Biochemist: The target is a protein annotated as polyketide cyclase / dehydrase and lipid transport, possibly one domain of it: MKDSRIDVVDETFVDAPPAVIRERVGDEAWAQQVWPHVRREVVRDRGVKGIRWAVTGQVSGEMEVWIEPWWDGAIVHHYLRGHRQPGAPRDVATRHTLRWKRAVHGLKDGLEGNSL

The binder is a nanobody, numbered sequentially along its chain, and starts as: QVKLEESGGGLVQAGGSLRLSCAASGSISSISIMGWFRQAPGKEREFVADIDFIERSTYYADSVKGRFTIYRDNYKNTVYLQMNSLKPEDTAVYYCNAFDDKTVENYWGQGTQVTVSS

Computed backbone of the complex, before any changes:
């Protein structure tokens, strides 16, 4: 039971307006770099507050990006909770975290650099 | 610190092929993913393909599946993008990306122009 449970949590500050972050996170091309290992179905679009999905594929469960306004930018929260599916790599949570960190830090670099 | 050097871009007729190369050097022991993004004029930079060094898996954007192949040369820390059946809509500057999962930093190459004429 515990060997299949997935619980990924991350929080990254991005110095950009929440609406700009939301637009980028909602872009399908951006999502393809982040989550190629799961199929996503939007369960709730919360506008500038973020998006919640049901996911299937290597992991079955729930996934969220929540954009919390903070100072002059936002804390971008990311959660993936569910179960690793048969045939999925045992390190799927680590791979998910790796891809998320690359994507969100790439987003951070682009948005903060472009706001000269 | 990581340096990425791209090569292989150019002008090609529709239906043609090109191979892009990206060589990584410097402090590369923590690089866990390398890949390619592209940016066409007036558009945002978009994902093309990447390779996960730990899992040895490859992923592709839907727009390039079946036409592009990413692979690596482990001995030279070089990643290649073989681009076949090129279309005018593949015209873009192609950027190599590498991610260091220890420092949590993205590295980008300078970009190489690919132009596909009809």
């Amino acid at each position: 039971m515990k060997d299949s449970r997935i619980d990924v949590v991350d929080e990254t500050f991005v110095d950009a307006p929440p609406a700009v972050i939301r637009e980028r996170v909602g872009d399908e091309a951006w999502a393809q770099q982040v989550w190629p290992h799961v199929r996503r179905e939007v369960v709730r679009d919360r506008g500038v507050k973020g998006i919640r999905w049901a996911v299937t594929g290597q992991v079955s469960g729930e996934m969220e990006v929540w954009i919390e306004p903070w100072w002059d930018g936002a804390i971008v929260h990311h959660y993936l909770r569910g179960h690793r599916q048969p045939g999925a790599p045992r390190d799927v949570a680590t791979r998910h975290t790796l891809r998320w960190k690359r994507a969100v830090h790439g987003l951070k670099d682009g948005l903060e650099g472009n706001s000269l | 610190q990581v340096k990425l050097e791209e090569s292989g871009g150019g002008l090609v007729q529709a239906g043609g092929s090109l191979r892009l190369s990206c060589a990584a050097s410097g402090s590369i022991s923590s690089i866990s993913i390398m890949g390619w993004f592209r940016q066409a004029p007036g558009k945002e930079r978009e994902f093309v393909a990447d390779i996960d060094f730990i899992e040895r898996s490859t992923y592709y954007a839907d727009s390039v599946k079946g036409r592009f192949t990413i692979y690596r040369d482990n001995y030279k820390n070089t990643v290649y993008l073989q681009m076949n059946s090129l279309k005018p809509e593949d015209t873009a500057v192609y950027y190599c990306n590498a991610f260091d999962d220890k420092t949590v930093e993205n590295y980008w190459g300078q970009g190489t122009q690919v132009t596909v004429s009809s």

Where do they meet?

Structural biologist: Mainly along a target helix carrying R95, L98, R99, K101, R102 and H105, with Q32, Q33 and the loop residues P36, H37, Q58 and D91 also at the site. All the structures and effects on binding here are a model's predictions, untested by any assay.

Biochemist: What does N97K do to the binder?

Structural biologist: N97, in CDR3, only grazes the target's R102. The variant underperforms the starting design in silico by a wide margin. It has no reliable pose, but a lysine so near an arginine plausibly brings charge repulsion.

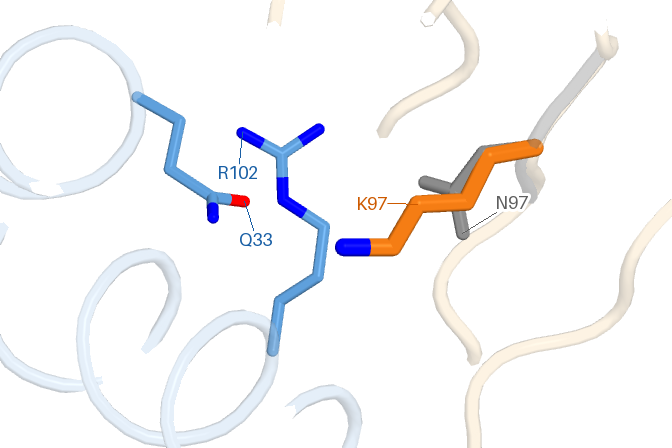
N97K is overlaid on the earlier pose near target Q33 and R102, with the old side chain gray, the new one orange and target residues blue. Each close-up shows one of several predicted models, with close polar atoms joined by dashes; only those that persist from model to model count as bonds in the text.

Biochemist: And D50G/D101Q/N106V?

Structural biologist: D50, in CDR2, forms salt bridges with target R99 and R102. In CDR3, D101 rests against target L98, and N106 hydrogen-bonds to the backbone of R102. Together the mutations are predicted to destabilize the complex severely, leaving its arrangement uncertain. Glycine and valine cannot make those polar side-chain contacts, though the blame cannot be assigned to one mutation.

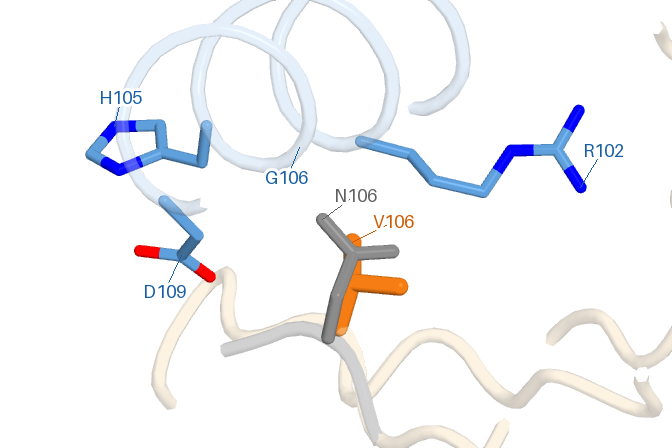
N106V is overlaid near target R102, H105, G106 and D109.

Biochemist: How about D50E/D52Y/E55Q, all in CDR2?

Structural biologist: Besides D50's bridges, this involves D52, which brushes target R95 and L98, and E55, which salt-bridges R95. The variant underperforms badly in silico and cannot be placed with confidence. Removing two negative charges opposite a basic helix is a likely contributor.

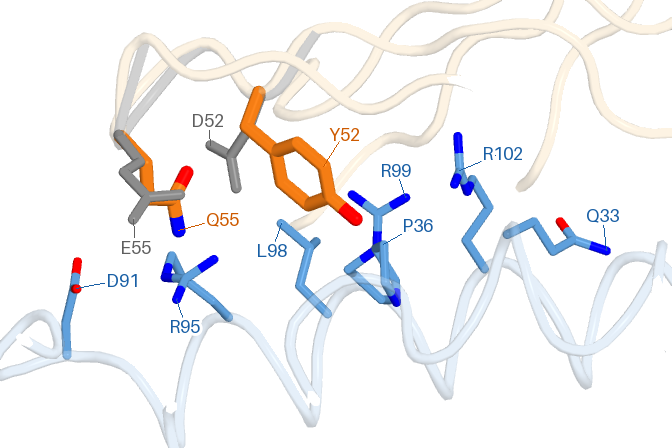
E55Q and D52Y are overlaid near target D91, R95, L98 and R99.

Biochemist: What happens with Y59R?

Structural biologist: Y59, in CDR2, lies against target P36 and R99. Arginine is predicted to destabilize the complex. No dependable pose emerges, but I suspect that an aromatic ring suits this spot better than a positive charge beside R99.

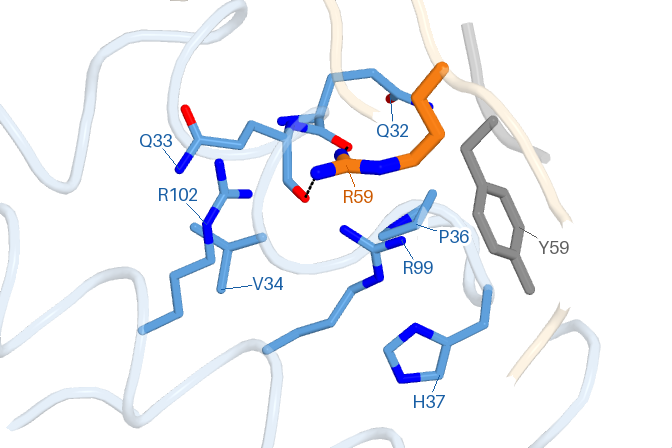
Y59R is shown with target P36, H37, R99 and R102.

Biochemist: And D50Y by itself?

Structural biologist: It replaces the aspartate that pairs with target R99 and R102. In silico it underperforms heavily, so the starting design remains the incumbent, the best so far. The binder's placement is unresolved; presumably a bulky, neutral ring cannot stand in for a carboxylate between two arginines.

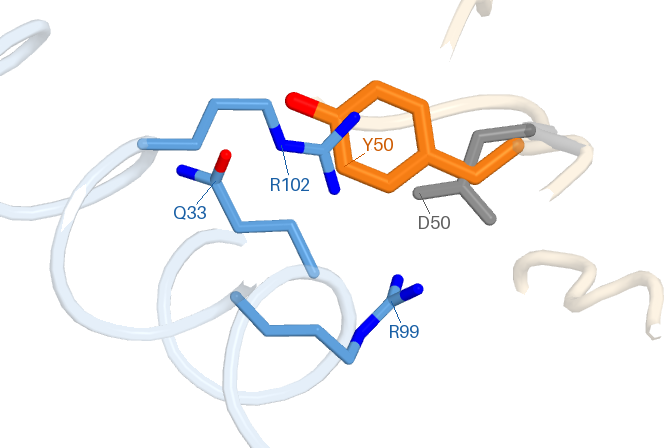
D50Y is overlaid near target Q33, R99 and R102.

Biochemist: What about S32L, in CDR1?

Structural biologist: S32 touches target L98. This variant outperforms the start in silico and becomes the incumbent. L32 meets the same leucine, probably offering it more hydrophobic surface than serine can. Elsewhere, binder I33 gains contact with target R99, binder Y59 reaches target H37, and binder S57 hydrogen-bonds to target R95, while binder V104 loses target K101.

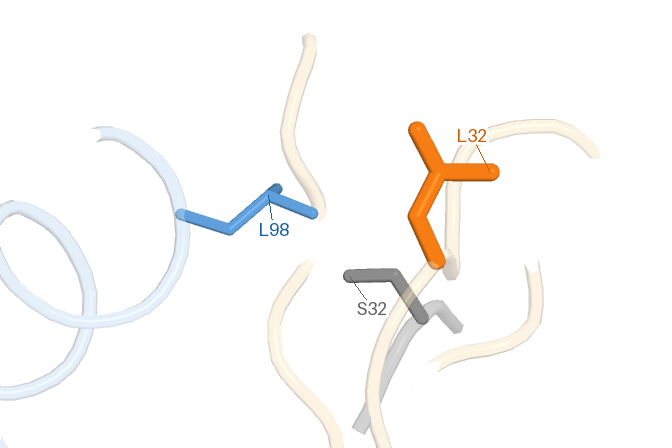
S32L is shown with target L98.

Biochemist: From there, what does L32Y/I33L/D50Y do?

Structural biologist: L32 covers target L98, while I33 and D50 both engage target R99 and R102. The prediction is a strongly destabilized complex with no trustworthy pose. D50Y is damaging alone and could account for this, so we learn little about its companions.

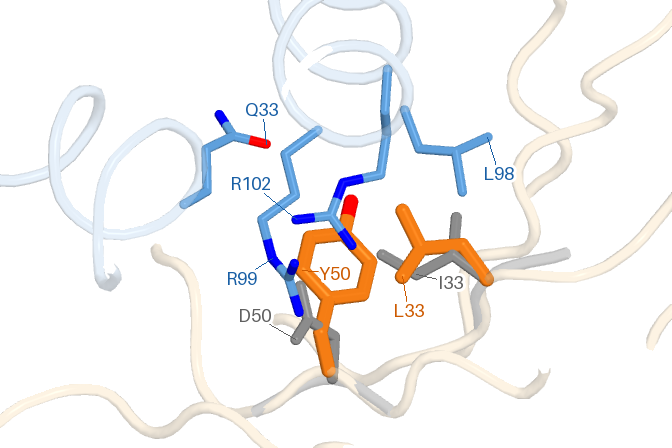
D50Y and I33L are overlaid near target L98, R99 and R102.

Biochemist: And F99Q, in CDR3?

Structural biologist: F99 lies across target L98, K101 and R102. Glutamine greatly underperforms the incumbent in silico, and its contacts cannot be read reliably. Lysine and arginine have nonpolar stems beneath their charged tips, and a phenyl ring probably covers these, along with the leucine, better than an amide does.

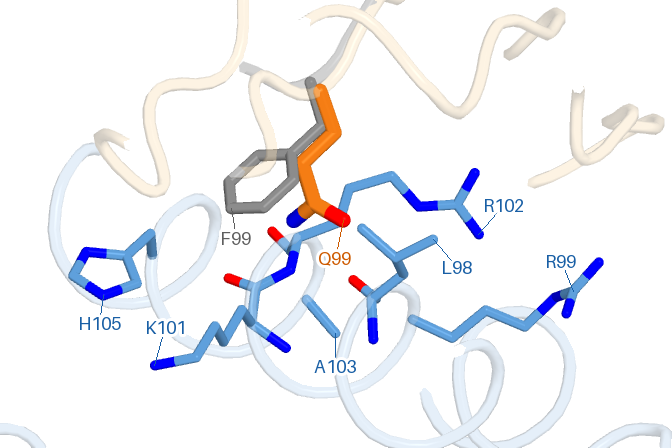
F99Q is overlaid near target L98, K101 and R102.

Biochemist: How does D50E/I54V/N97R fare?

Structural biologist: D50 holds its two arginines, I54 skims target D91, T94 and L98, and N97 sits at the edge of target R102. The combination is predicted to destabilize the complex sharply, with no settled pose. Glutamate keeps the charge but may be too long, and the new arginine may repel R102. These possibilities cannot be separated here.

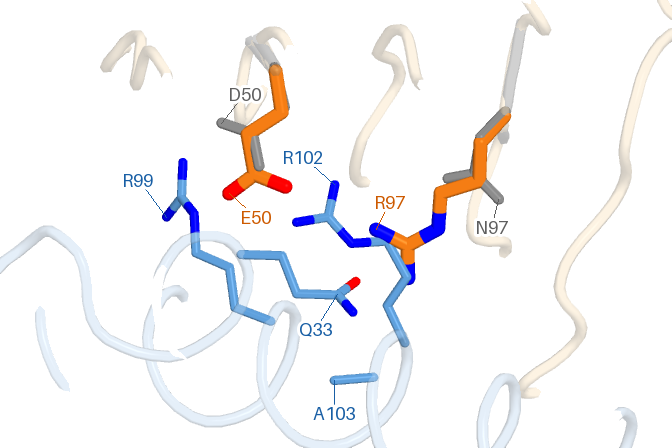
D50E and N97R are overlaid near target Q33, R99 and R102.

Biochemist: What about E55D?

Structural biologist: E55 bridges to target R95 while lying close to the like-charged target D91. Aspartate is predicted to stabilize the complex, and it joins S32L in the incumbent. D55 has both the same bridge and the same unfavorable neighbor, so the contacts do not explain the gain.

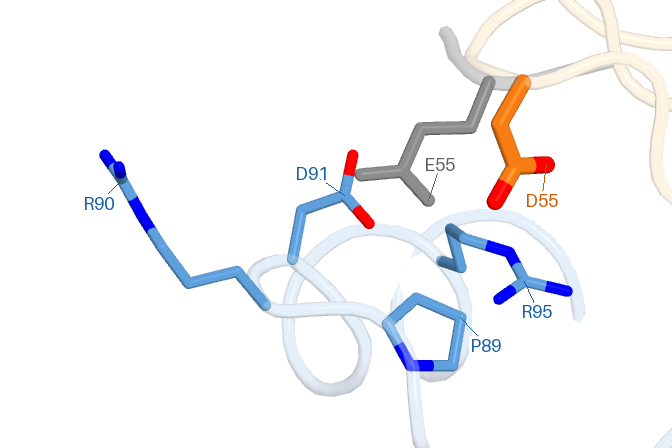
E55D is shown with target P89, R90, D91 and R95.

Biochemist: And Y59F?

Structural biologist: In the incumbent, Y59 contacts target P36, H37 and R99 and hydrogen-bonds to Q58 and R95. Phenylalanine underperforms in silico. It keeps P36 and R99 but loses H37 and both hydrogen bonds, suggesting that the hydroxyl helps seat the ring. Binder R45 and W108 pick up contacts with target L116, apparently without compensating.

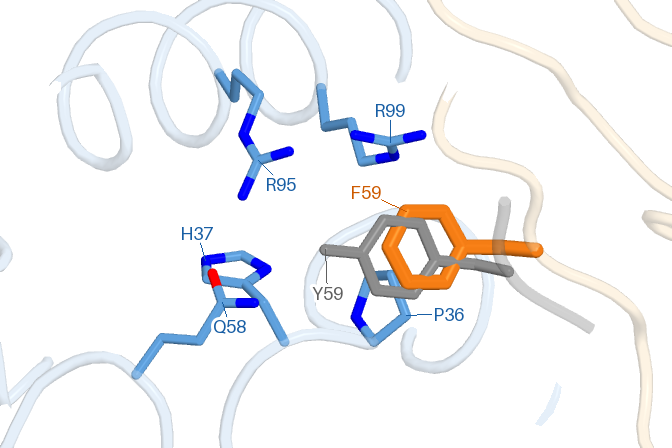
Y59F is shown with target P36, H37, Q58, R95 and R99.

Biochemist: What does I33D do?

Structural biologist: I33, in CDR1, nestles among target L98, R99 and R102. The model predicts that aspartate destabilizes the complex greatly, and gives no firm pose. An acid might seem a natural match for two arginines, but this position appears to need nonpolar packing instead.

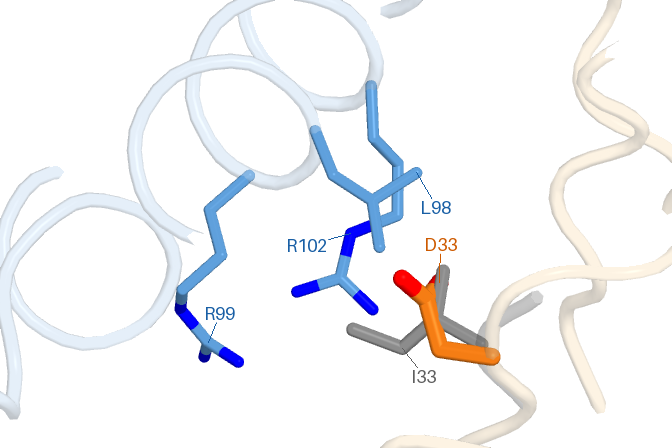
I33D is overlaid near target L98, R99 and R102.

Biochemist: And D50N?

Structural biologist: D50 still bridges target R99 and R102. Asparagine underperforms by a large margin in silico, leaving the pose in doubt. Since it nearly matches aspartate in size and shape, the negative charge itself is probably what matters.

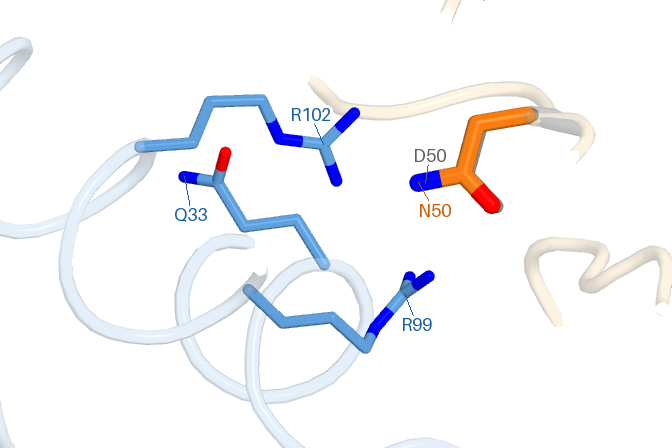
D50N is overlaid near target Q33, R99 and R102.

Biochemist: How about Y59E?

Structural biologist: This replaces the tyrosine lying on target P36, H37 and R99 and bonded to Q58 and R95. It is predicted to destabilize the complex severely, and no clear placement results. A charge complementary to the arginines seemingly cannot replace the ring and its hydroxyl.

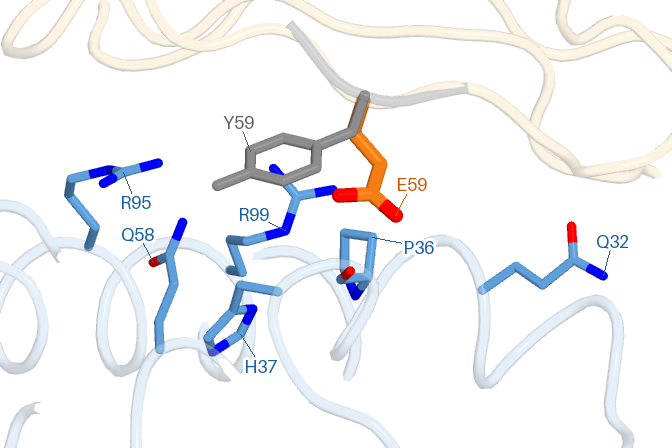
Y59E is overlaid near target P36, H37, Q58, R95 and R99.

Biochemist: What happens with F99L?

Structural biologist: F99 spans target L98, K101 and R102. In silico, leucine underperforms drastically, with no pose reliable enough to inspect. Taken with the glutamine result, this suggests that hydrophobicity alone is insufficient and that the broad, flat ring matters.

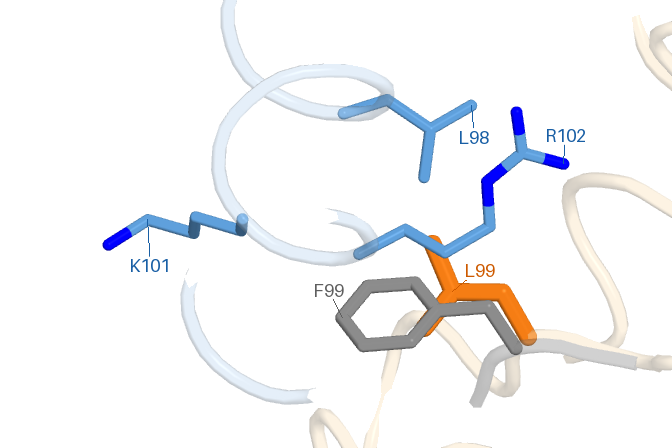
F99L is overlaid near target L98, K101 and R102.

Biochemist: And I33A?

Structural biologist: That trims the side chain touching target L98, R99 and R102 to a methyl group. The complex is predicted to be strongly destabilized, and its geometry is uncertain. Alanine likely leaves empty the space that isoleucine fills.

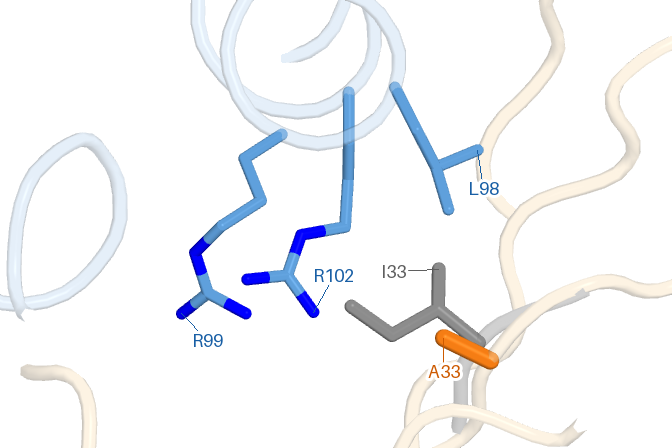
I33A is overlaid near target L98, R99 and R102.

Biochemist: What about I33L/S57L/V104L?

Structural biologist: I33 has those same three partners, S57 in CDR2 hydrogen-bonds to target R95, and V104 in CDR3 touches target H105. The variant outperforms the incumbent in silico and replaces it. L33 keeps all three contacts, L57 trades the hydrogen bond for packing against R95, and L104 reaches target K101 as well as H105. Fuller nonpolar coverage of the helix may explain the gain, but no single mutation can be credited.

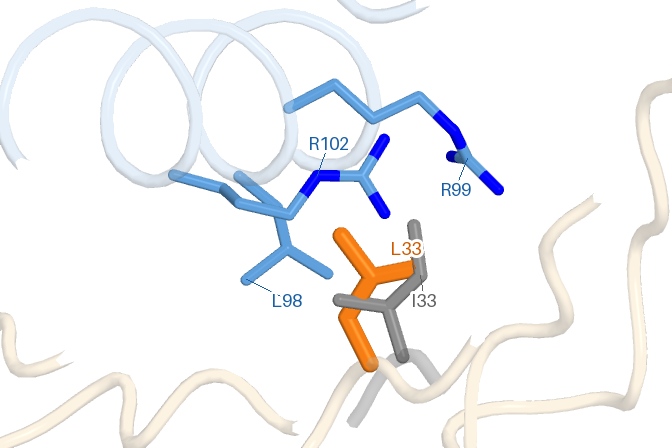
I33L is shown with target L98, R99 and R102.

Biochemist: Which design is best overall?

Structural biologist: The one carrying S32L/I33L/E55D/S57L/V104L. It far outperforms the start in silico, and its interface is predicted with confidence. Its sequence is: QVKLEESGGGLVQAGGSLRLSCAASGSISSILLMGWFRQAPGKEREFVADIDFIDRLTYYADSVKGRFTIYRDNYKNTVYLQMNSLKPEDTAVYYCNAFDDKTLENYWGQGTQVTVSS

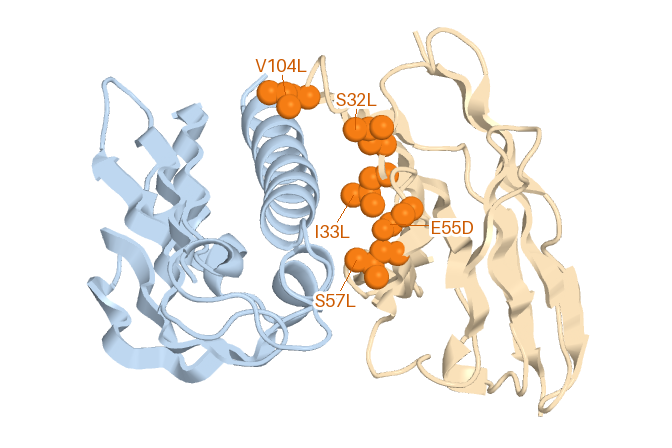
The whole final complex is shown with the target pale blue, the binder pale orange and the side chains that differ from the start as orange spheres.

Biochemist: So what does this target want from a binder?

Structural biologist: The predictions favor acids that meet the tips of the helix's arginines, together with nonpolar side chains covering their stems and target L98. Binder position 50 favors aspartate, bridging target R99 and R102. Asparagine and tyrosine each cost a great deal there, while glycine and glutamate appear only in losing combinations. Binder D52 and D55 pair with target R95 in the final model, and aspartate is preferred to glutamate at 55.

For packing, the predictions favor leucine over serine at binder position 32 and a full-sized aliphatic residue, isoleucine or leucine, at 33. Leucines at 57 and 104 are supported only as a set with L33. Two binder aromatics are preferred over every replacement tried: F99 across the helix, and Y59, hydroxyl included, against the target loop at P36 and H37. Framework residues F37 and F47 also contact target Q33, though no variant tests them.

The predictions argue against neutralizing binder D50, shrinking or charging position 33, giving up the ring at 59 or 99, and putting a positive charge at 59 or 97. Even on this basic surface, an acid is predicted to be a poor trade for a side chain that already packs well.